Mutating a minibinder against ribosomal RNA small subunit methyltransferase I

The starting design is a 69-residue minibinder that lays a strand and a helix against its target, bacterial ribosomal RNA small subunit methyltransferase I. All structures and binding outcomes described here are computed, not measured.

Target sequence: MPGTLYLIATPIGNLGDMSPRAIETMKAVDVIACEDTRHTLKLLNHFGISKKLVSYHEHNESARAEELAAILAEGGSVGLVSDAGTPAINDPGLILVQKARSIGAEVISIPGPVAFVNAAIVSGLPTDSLFFGGFLPSKQGERRKRLAEIASIPATLVFYESPHRIGRSLADCLDILGDRTASVSRELTKIHEETLTGSLSGILEHILSANSRGEYVLVIDRDRSGRETRSGSSSLQERVAELEAAGHDNRAALKMAAKEHGLSRSEAYRQLQLSRPGDT

Starting design: SDEIAREVAARVRRAIDRRYGDGAVSLYVRGDGIIFKPHPADPRERREILAIFARFADEWERRRRRLRS

Predicted structure:
């Protein structure tokens, strides 16, 4: 049976925050492929890991991919480590992933900094504007307050969440944000990975019925109803009107609403001109 | 705090501008989060820009967690 290719992202700047799963995976694989063997060796030495390293980069990718695929074909395991100072999702890694899949090897991505990029892309939600909020607060009161504060941001919302909290966090998302389209990605790297896309209510129902493992990336659409929470959740047009009613002049209201919607003032002004029904 | 988010945003902007030129992204600090807008429409270029942001966003999340403790 073919083996497993693990995609392992490394942290930027602080090795103490390397996930235990990434460390365990690096210890367990038969060989580690990396672009910069000197940098990766420093990483391995920091964690006390002794492992065979092979270089894998643009100039040797074809020959090296064949070598690593042979290891996978024999049932061996390969860790592909991306250098934090180099784009983690470059083309050489893609060639190895494609080759591993072609021989029936498992491809498992170990969660790290790029996990939210993969989750955002596979969600099918827009990536033209993203709000990255990190982990949601563990205390429900703080979590609900934060969700209310960001509900009106005109961006795809991206959070990390733990298996222990994902159910409660999804319930709060549903209650505060409404039943938006969303996606959850659980351990994108397992052969049985779930990228579940649907309504928040449907995703919550599924999560409550399933075993939880590893960390989740939660991707939630922006408000599309025009009837969202009043402060900051409304359409740009409604928000400007609310601010004007509160006593701000049009320029100030536009600036404030644009900032809340993640738009430049020119973008906001243009959207308002296109959306006004024949009045201005 | 907002100070860490602004520092990270500046570093992300410099890294992206160096490779893709001025105006390739817009970044805004909003409370304890970051709004990130990659402007190129090409899916591969957008993915690369997002990957650069992701590396700094993870550092920002770790630094933010330390301040909460």

The binder's second strand pairs with a target strand, Ile34 and Phe36 making backbone hydrogen bonds to the target's Phe132 and Leu130. Its second helix rests Leu50, Phe53, Ala54 and Ala57 on a hydrophobic patch that includes the target's Phe116, Val117 and Phe132. Each new design is compared with the baseline, the best design so far. Mutations are always in the binder, and the partners they contact belong to the target.

The first design has lysine in place of Phe53, leucine in place of Glu59 and alanine in place of Glu61. It is predicted to be very harmful, and no reliable binding pose emerges. Phe53 lay against Phe116 and Phe132, where a charged lysine probably fits poorly. Glu61 rested on Gly134 and Phe135, so its loss may also matter, whereas Glu59 only grazed Ile12.

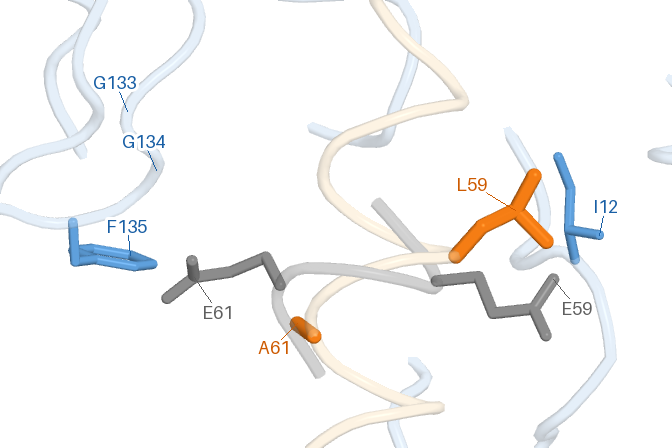
Ala61 and Leu59 near target Ile12, Gly134 and Phe135, with old side chains gray, new ones orange and target residues blue. Throughout, dashed lines are the polar contacts of just the one model drawn; the text follows the consensus of the predictions, so the two can differ.

Next come phenylalanine in place of Gly33, valine in place of Ala54 and aspartate in place of Arg55. The predicted effect is strongly negative, with no dependable pose. Gly33 just brushed Phe131 and Phe132, and a ring there may crowd the paired strands. The other mutations alter contacts with Phe116, Ile12 and Ala84, so the cause is uncertain. The starting design remains the baseline.

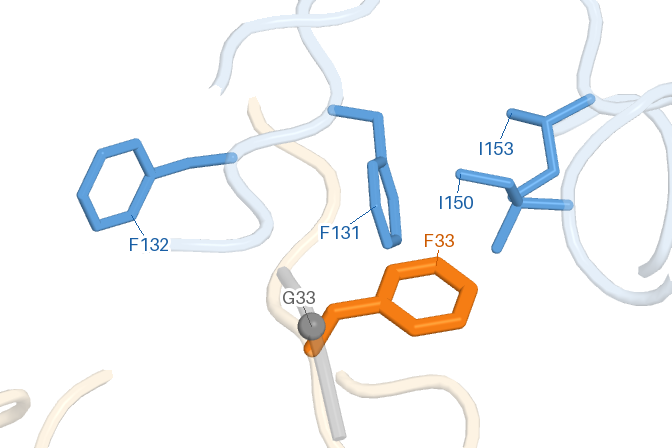
Phe33 shown with target Phe131, Phe132, Ile150 and Ile153.

A design with leucine in place of Phe36, methionine in place of Leu50 and aspartate in place of Ala51 underperforms badly in silico. It cannot be placed on the target with confidence. Phe36 paired with Leu130, Leu50 touched Val117 and Leu130, and Ala51 touched Ile89. Reshaping this hydrophobic region while adding a charge may be too much at once.

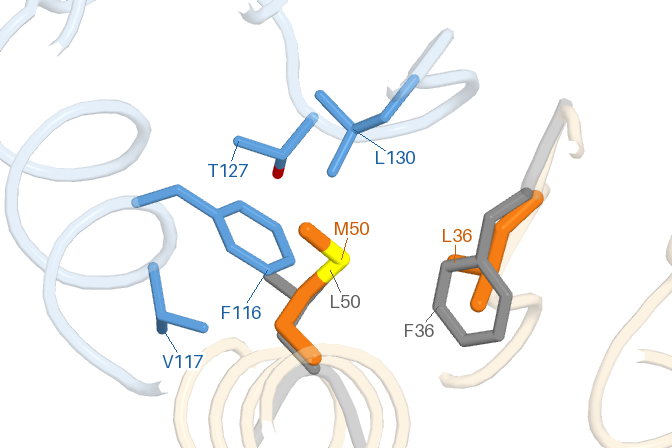
Met50 and Leu36 near target Phe116, Val117, Thr127 and Leu130.

Glutamate in place of Ala54, tyrosine in place of Phe56 and asparagine in place of Asp58 are together predicted to strengthen binding greatly. Where alanine touched only Phe116, Glu54 lies along Ala115, Phe116 and Val117 and hydrogen bonds to the backbone of the latter two. These begin a target helix, where exposed backbone NH groups would suit a carboxylate. Asn58 trades contact with Pro113 for a hydrogen bond to Tyr160, while Tyr56 has no lasting partner. The pose shifts, and Glu61 gains a hydrogen bond to the Phe135 backbone. This becomes the baseline.

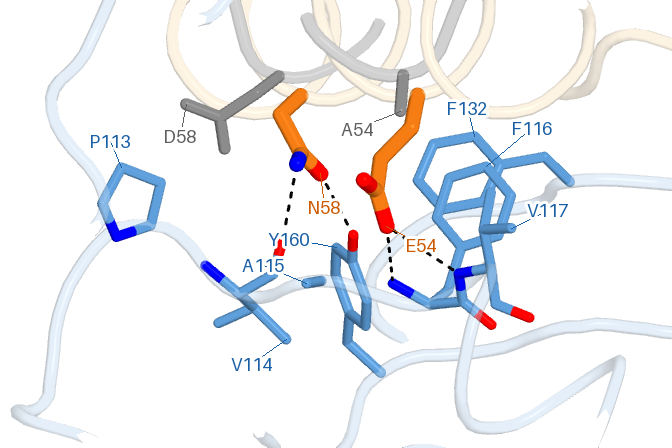
Asn58 and Glu54 with target Pro113, Ala115, Phe116, Val117 and Tyr160.

With asparagine in place of Ile35, arginine in place of Glu48 and histidine in place of Arg62, the design is predicted to be highly deleterious and is set aside. No trustworthy pose is found. Ile35 covered Phe131 and Ile153, a greasy surface that polar asparagine probably serves poorly. Glu48 touched Ile89, and Arg62 had no consistent contact.

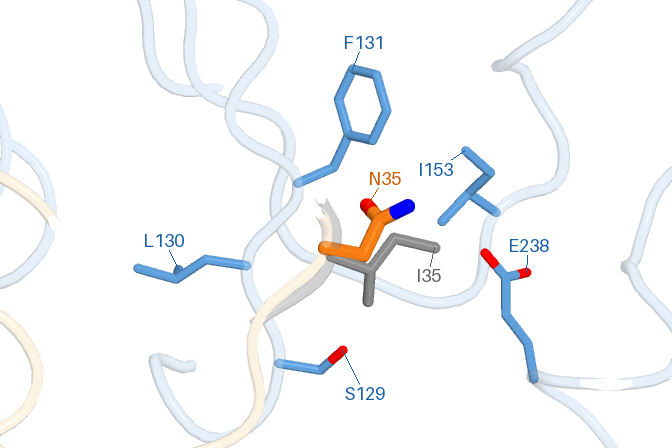
Asn35 beside target Ser129, Leu130, Phe131 and Ile153.

The next design carries glycine in place of Arg47, arginine in place of Ala57 and alanine in place of Asn58. It is predicted to weaken binding sharply, leaving the pose unresolved. Each mutation offers an explanation: glycine cannot make Arg47's contacts with Asn118 and Ile121, arginine brings bulk and charge to Phe116 and Phe132, and alanine cannot hydrogen bond to Tyr160. The baseline stands.

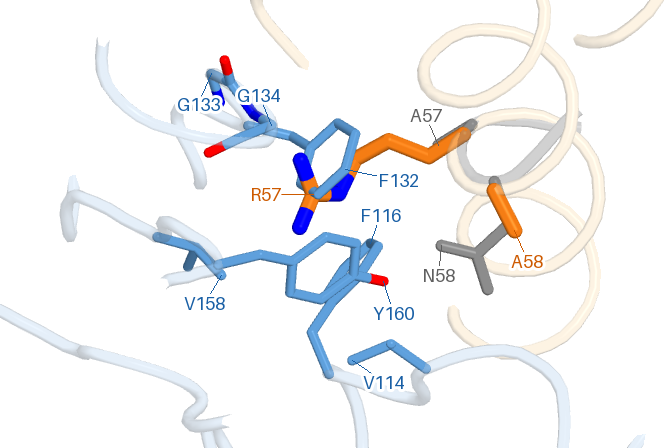
Ala58 and Arg57 near target Phe116, Phe132 and Tyr160.

For isoleucine in place of Glu45, methionine in place of Leu50 and isoleucine in place of Arg64, the predicted effect is strongly negative. Position 45 stays clear of the target, and Met50 touches Val117 as leucine did. Ile64 loses arginine's hydrogen bond to the Gly133 backbone, and in the shifted pose Arg47 leaves Asn118 and Ile121. These losses may outweigh a new salt bridge from Arg65 to Glu215. None of the mutations is kept.

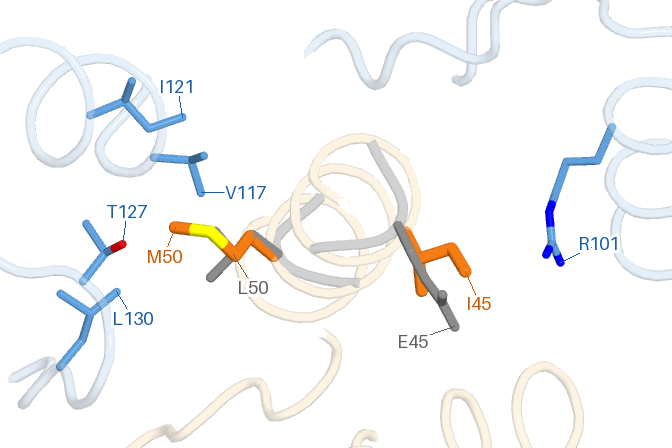
Met50 and Ile45 with target Arg101, Val117, Ile121 and Leu130.

Glutamine in place of Glu48, glutamate in place of Arg55 and glycine in place of Ala57 are predicted to be very harmful as a set, yielding no credible pose. Glycine removes the methyl group that met Phe116 and Phe132 and tends to loosen a helix. Glu55 might also be repelled by the target's nearby Asp83. The baseline is unchanged.

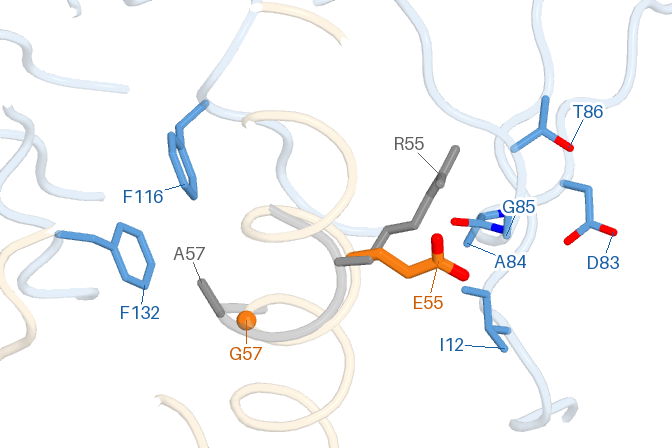
Glu55 and Gly57 near target Asp83, Ala84, Phe116 and Phe132.

A design with leucine in place of Phe36, threonine in place of Lys37 and leucine in place of Pro38 outperforms the baseline in silico. Leu36 keeps the backbone pairing with Leu130, and Thr37 adds a hydrogen bond to Ser129, which lysine only touched. Proline has no backbone NH to donate, whereas Leu38 pairs with Asp128, so a longer run of strand pairing plausibly explains the gain. The binder shifts, with Gly31 bonding to Arg146 and Arg47 leaving Asn118 and Ile121. All three mutations carry forward, showing that Leu36 can be accommodated in this company.

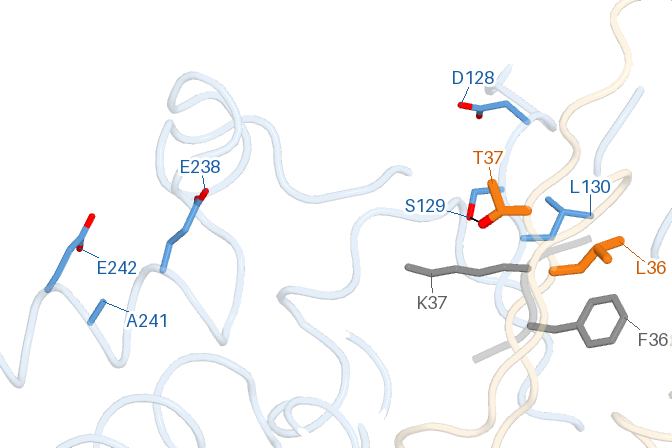
Thr37 and Leu36 alongside target Asp128, Ser129 and Leu130.

Phenylalanine in place of Tyr28, tryptophan in place of Leu38 and glutamine in place of Asn58 are predicted to weaken binding substantially. Trp38 preserves the pairing with Asp128 and adds a hydrogen bond to the Thr127 backbone, while Phe28 reaches Leu263. As the pose shifts, however, Gln58 loses asparagine's contacts with Ile12, Phe116 and Tyr160. One extra methylene may misplace the amide. The design is dropped.

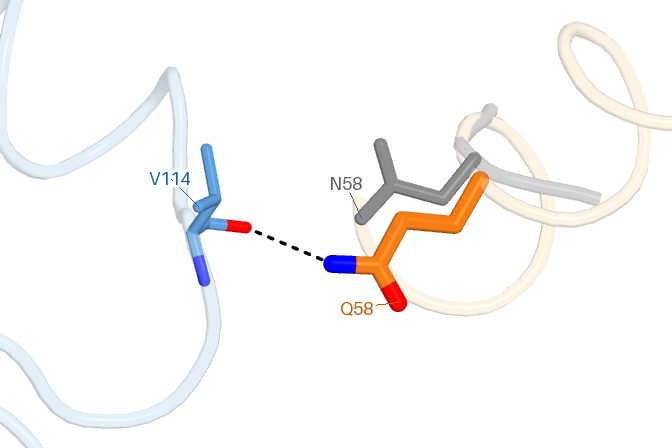
Gln58 shown with target Val114.

Another design combines aspartate in place of Ala51, leucine in place of Ala57 and glutamine in place of Arg65. It falls far short of the baseline in silico. Asp51 is as peripheral as alanine was, and Gln65 only skims Phe135, on which arginine rested. Leu57 still meets Phe116 and Phe132, but the pose moves and Asn58 loses its hydrogen bond to Tyr160. The larger side chain may wedge the helix out of position.

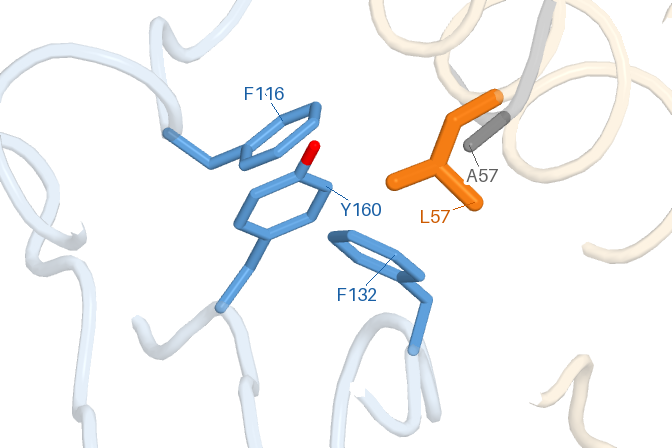
Leu57 with target Phe116, Phe132 and Tyr160.

Glutamate in place of Arg30, serine in place of Asp32 and asparagine in place of Thr37 are predicted to be roughly neutral. Glu30 gives up a hydrogen bond to Ser152 but stays on Ile153. Ser32 keeps the backbone hydrogen bond to Arg146, and Asn37 still bonds to Ser129. With the main contacts largely preserved, these positions seem to accept other polar residues. The baseline is retained.

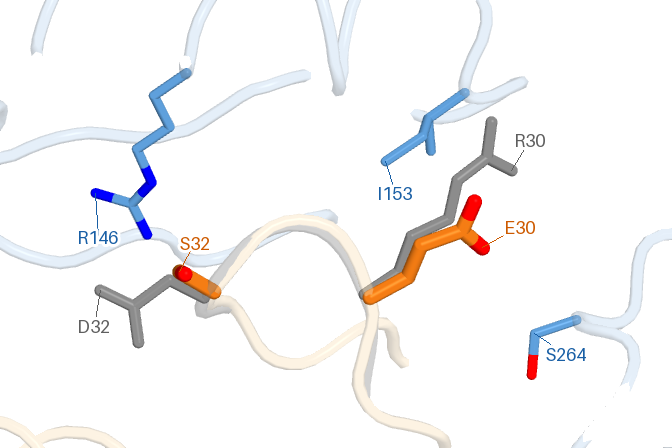
Glu30 and Ser32 near target Arg146, Ile153 and Ser264.

Tyrosine in place of Asp32, phenylalanine in place of Glu54 and asparagine in place of Glu61 are predicted to be strongly deleterious. Phe54 touches Phe116, Val117 and Phe132 but cannot make glutamate's hydrogen bonds to the backbone. In the altered pose, Phe53 and Ala57 come off Phe116, and both Gly31 and position 32 lose their hydrogen bonds to Arg146. Asn61 keeps its bond to Phe135. A ring at 54 appears a poor substitute for the carboxylate, even on a hydrophobic patch, and the design is discarded.

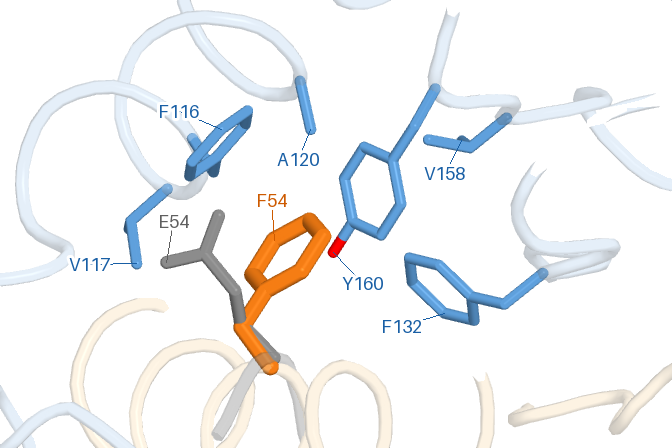
Phe54 among target Phe116, Val117, Phe132 and Tyr160.

With glutamate in place of Asp32, aspartate in place of Ala51 and glutamine in place of Arg65, the predicted effect is positive. Glu32 and Asp51 make only glancing contacts, but Gln65 now rests on Gly13 as well as Phe135. The pose adjusts, so Arg47 settles on Val117 and Ile121, and Arg30 bonds to the Glu149 backbone. Asp51 and Gln65 fared badly alongside Leu57, which points to that leucine as the earlier problem, although Glu32 could also be helping here. This becomes the baseline.

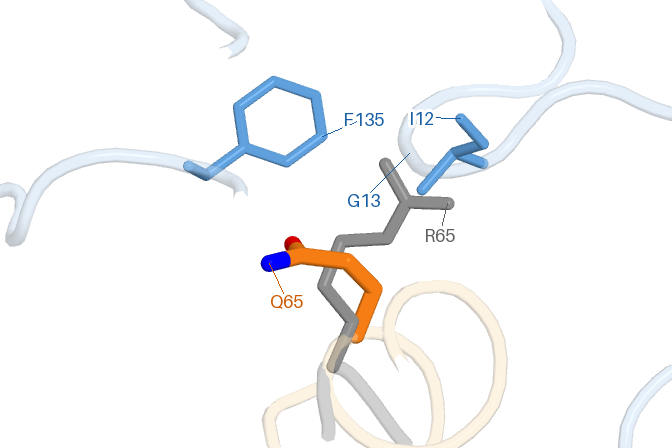
Gln65 with target Ile12, Gly13 and Phe135.

That design is the best overall, with a confidently modelled interface and predicted binding far stronger than at the start. It carries Glu32, Leu36, Thr37, Leu38, Asp51, Glu54, Tyr56, Asn58 and Gln65.

Final design: SDEIAREVAARVRRAIDRRYGDGAVSLYVRGEGIILTLHPADPRERREILDIFERYANEWERRRQRLRS

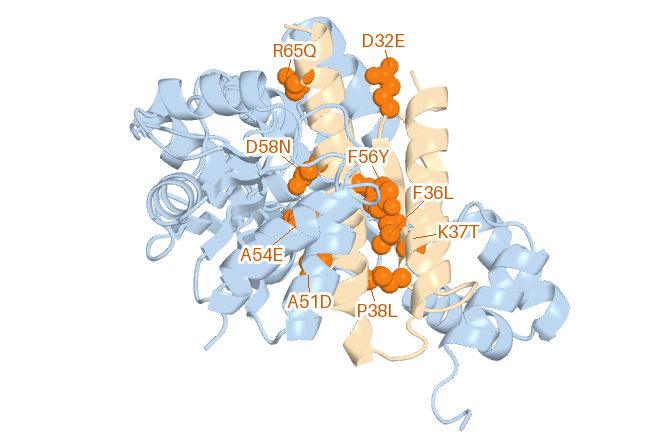
The whole final complex, with the target pale blue, the binder pale orange and side chains that differ from the start as orange spheres.

Because the mutations came in groups, the lessons for individual positions are inferences. The predictions favor a binder strand paired through positions 34, 36 and 38 with the target's Phe132, Leu130 and Asp128. They favor a hydrophobic side chain at 35 over the target's Phe131 and Ile153, a small hydrogen-bonding one at 37 for its Ser129, and a residue with a free backbone NH at 38.

On the binder's helix, they favor Leu50, aromatic Phe53 and small Ala57 against the target's Phe116, Val117 and Phe132. Around this core they favor well-placed polar groups: Glu54 for the target's helix backbone, Asn58 for its Tyr160 and a hydrogen-bonding side chain at 61 for its Phe135 backbone. Positions 30 and 32 appear more forgiving. The choices to avoid, on these predictions, are charge at 53, a polar residue at 35, glycine or bulk at 57, hydrophobic replacements for Glu54, and shortening or lengthening Asn58.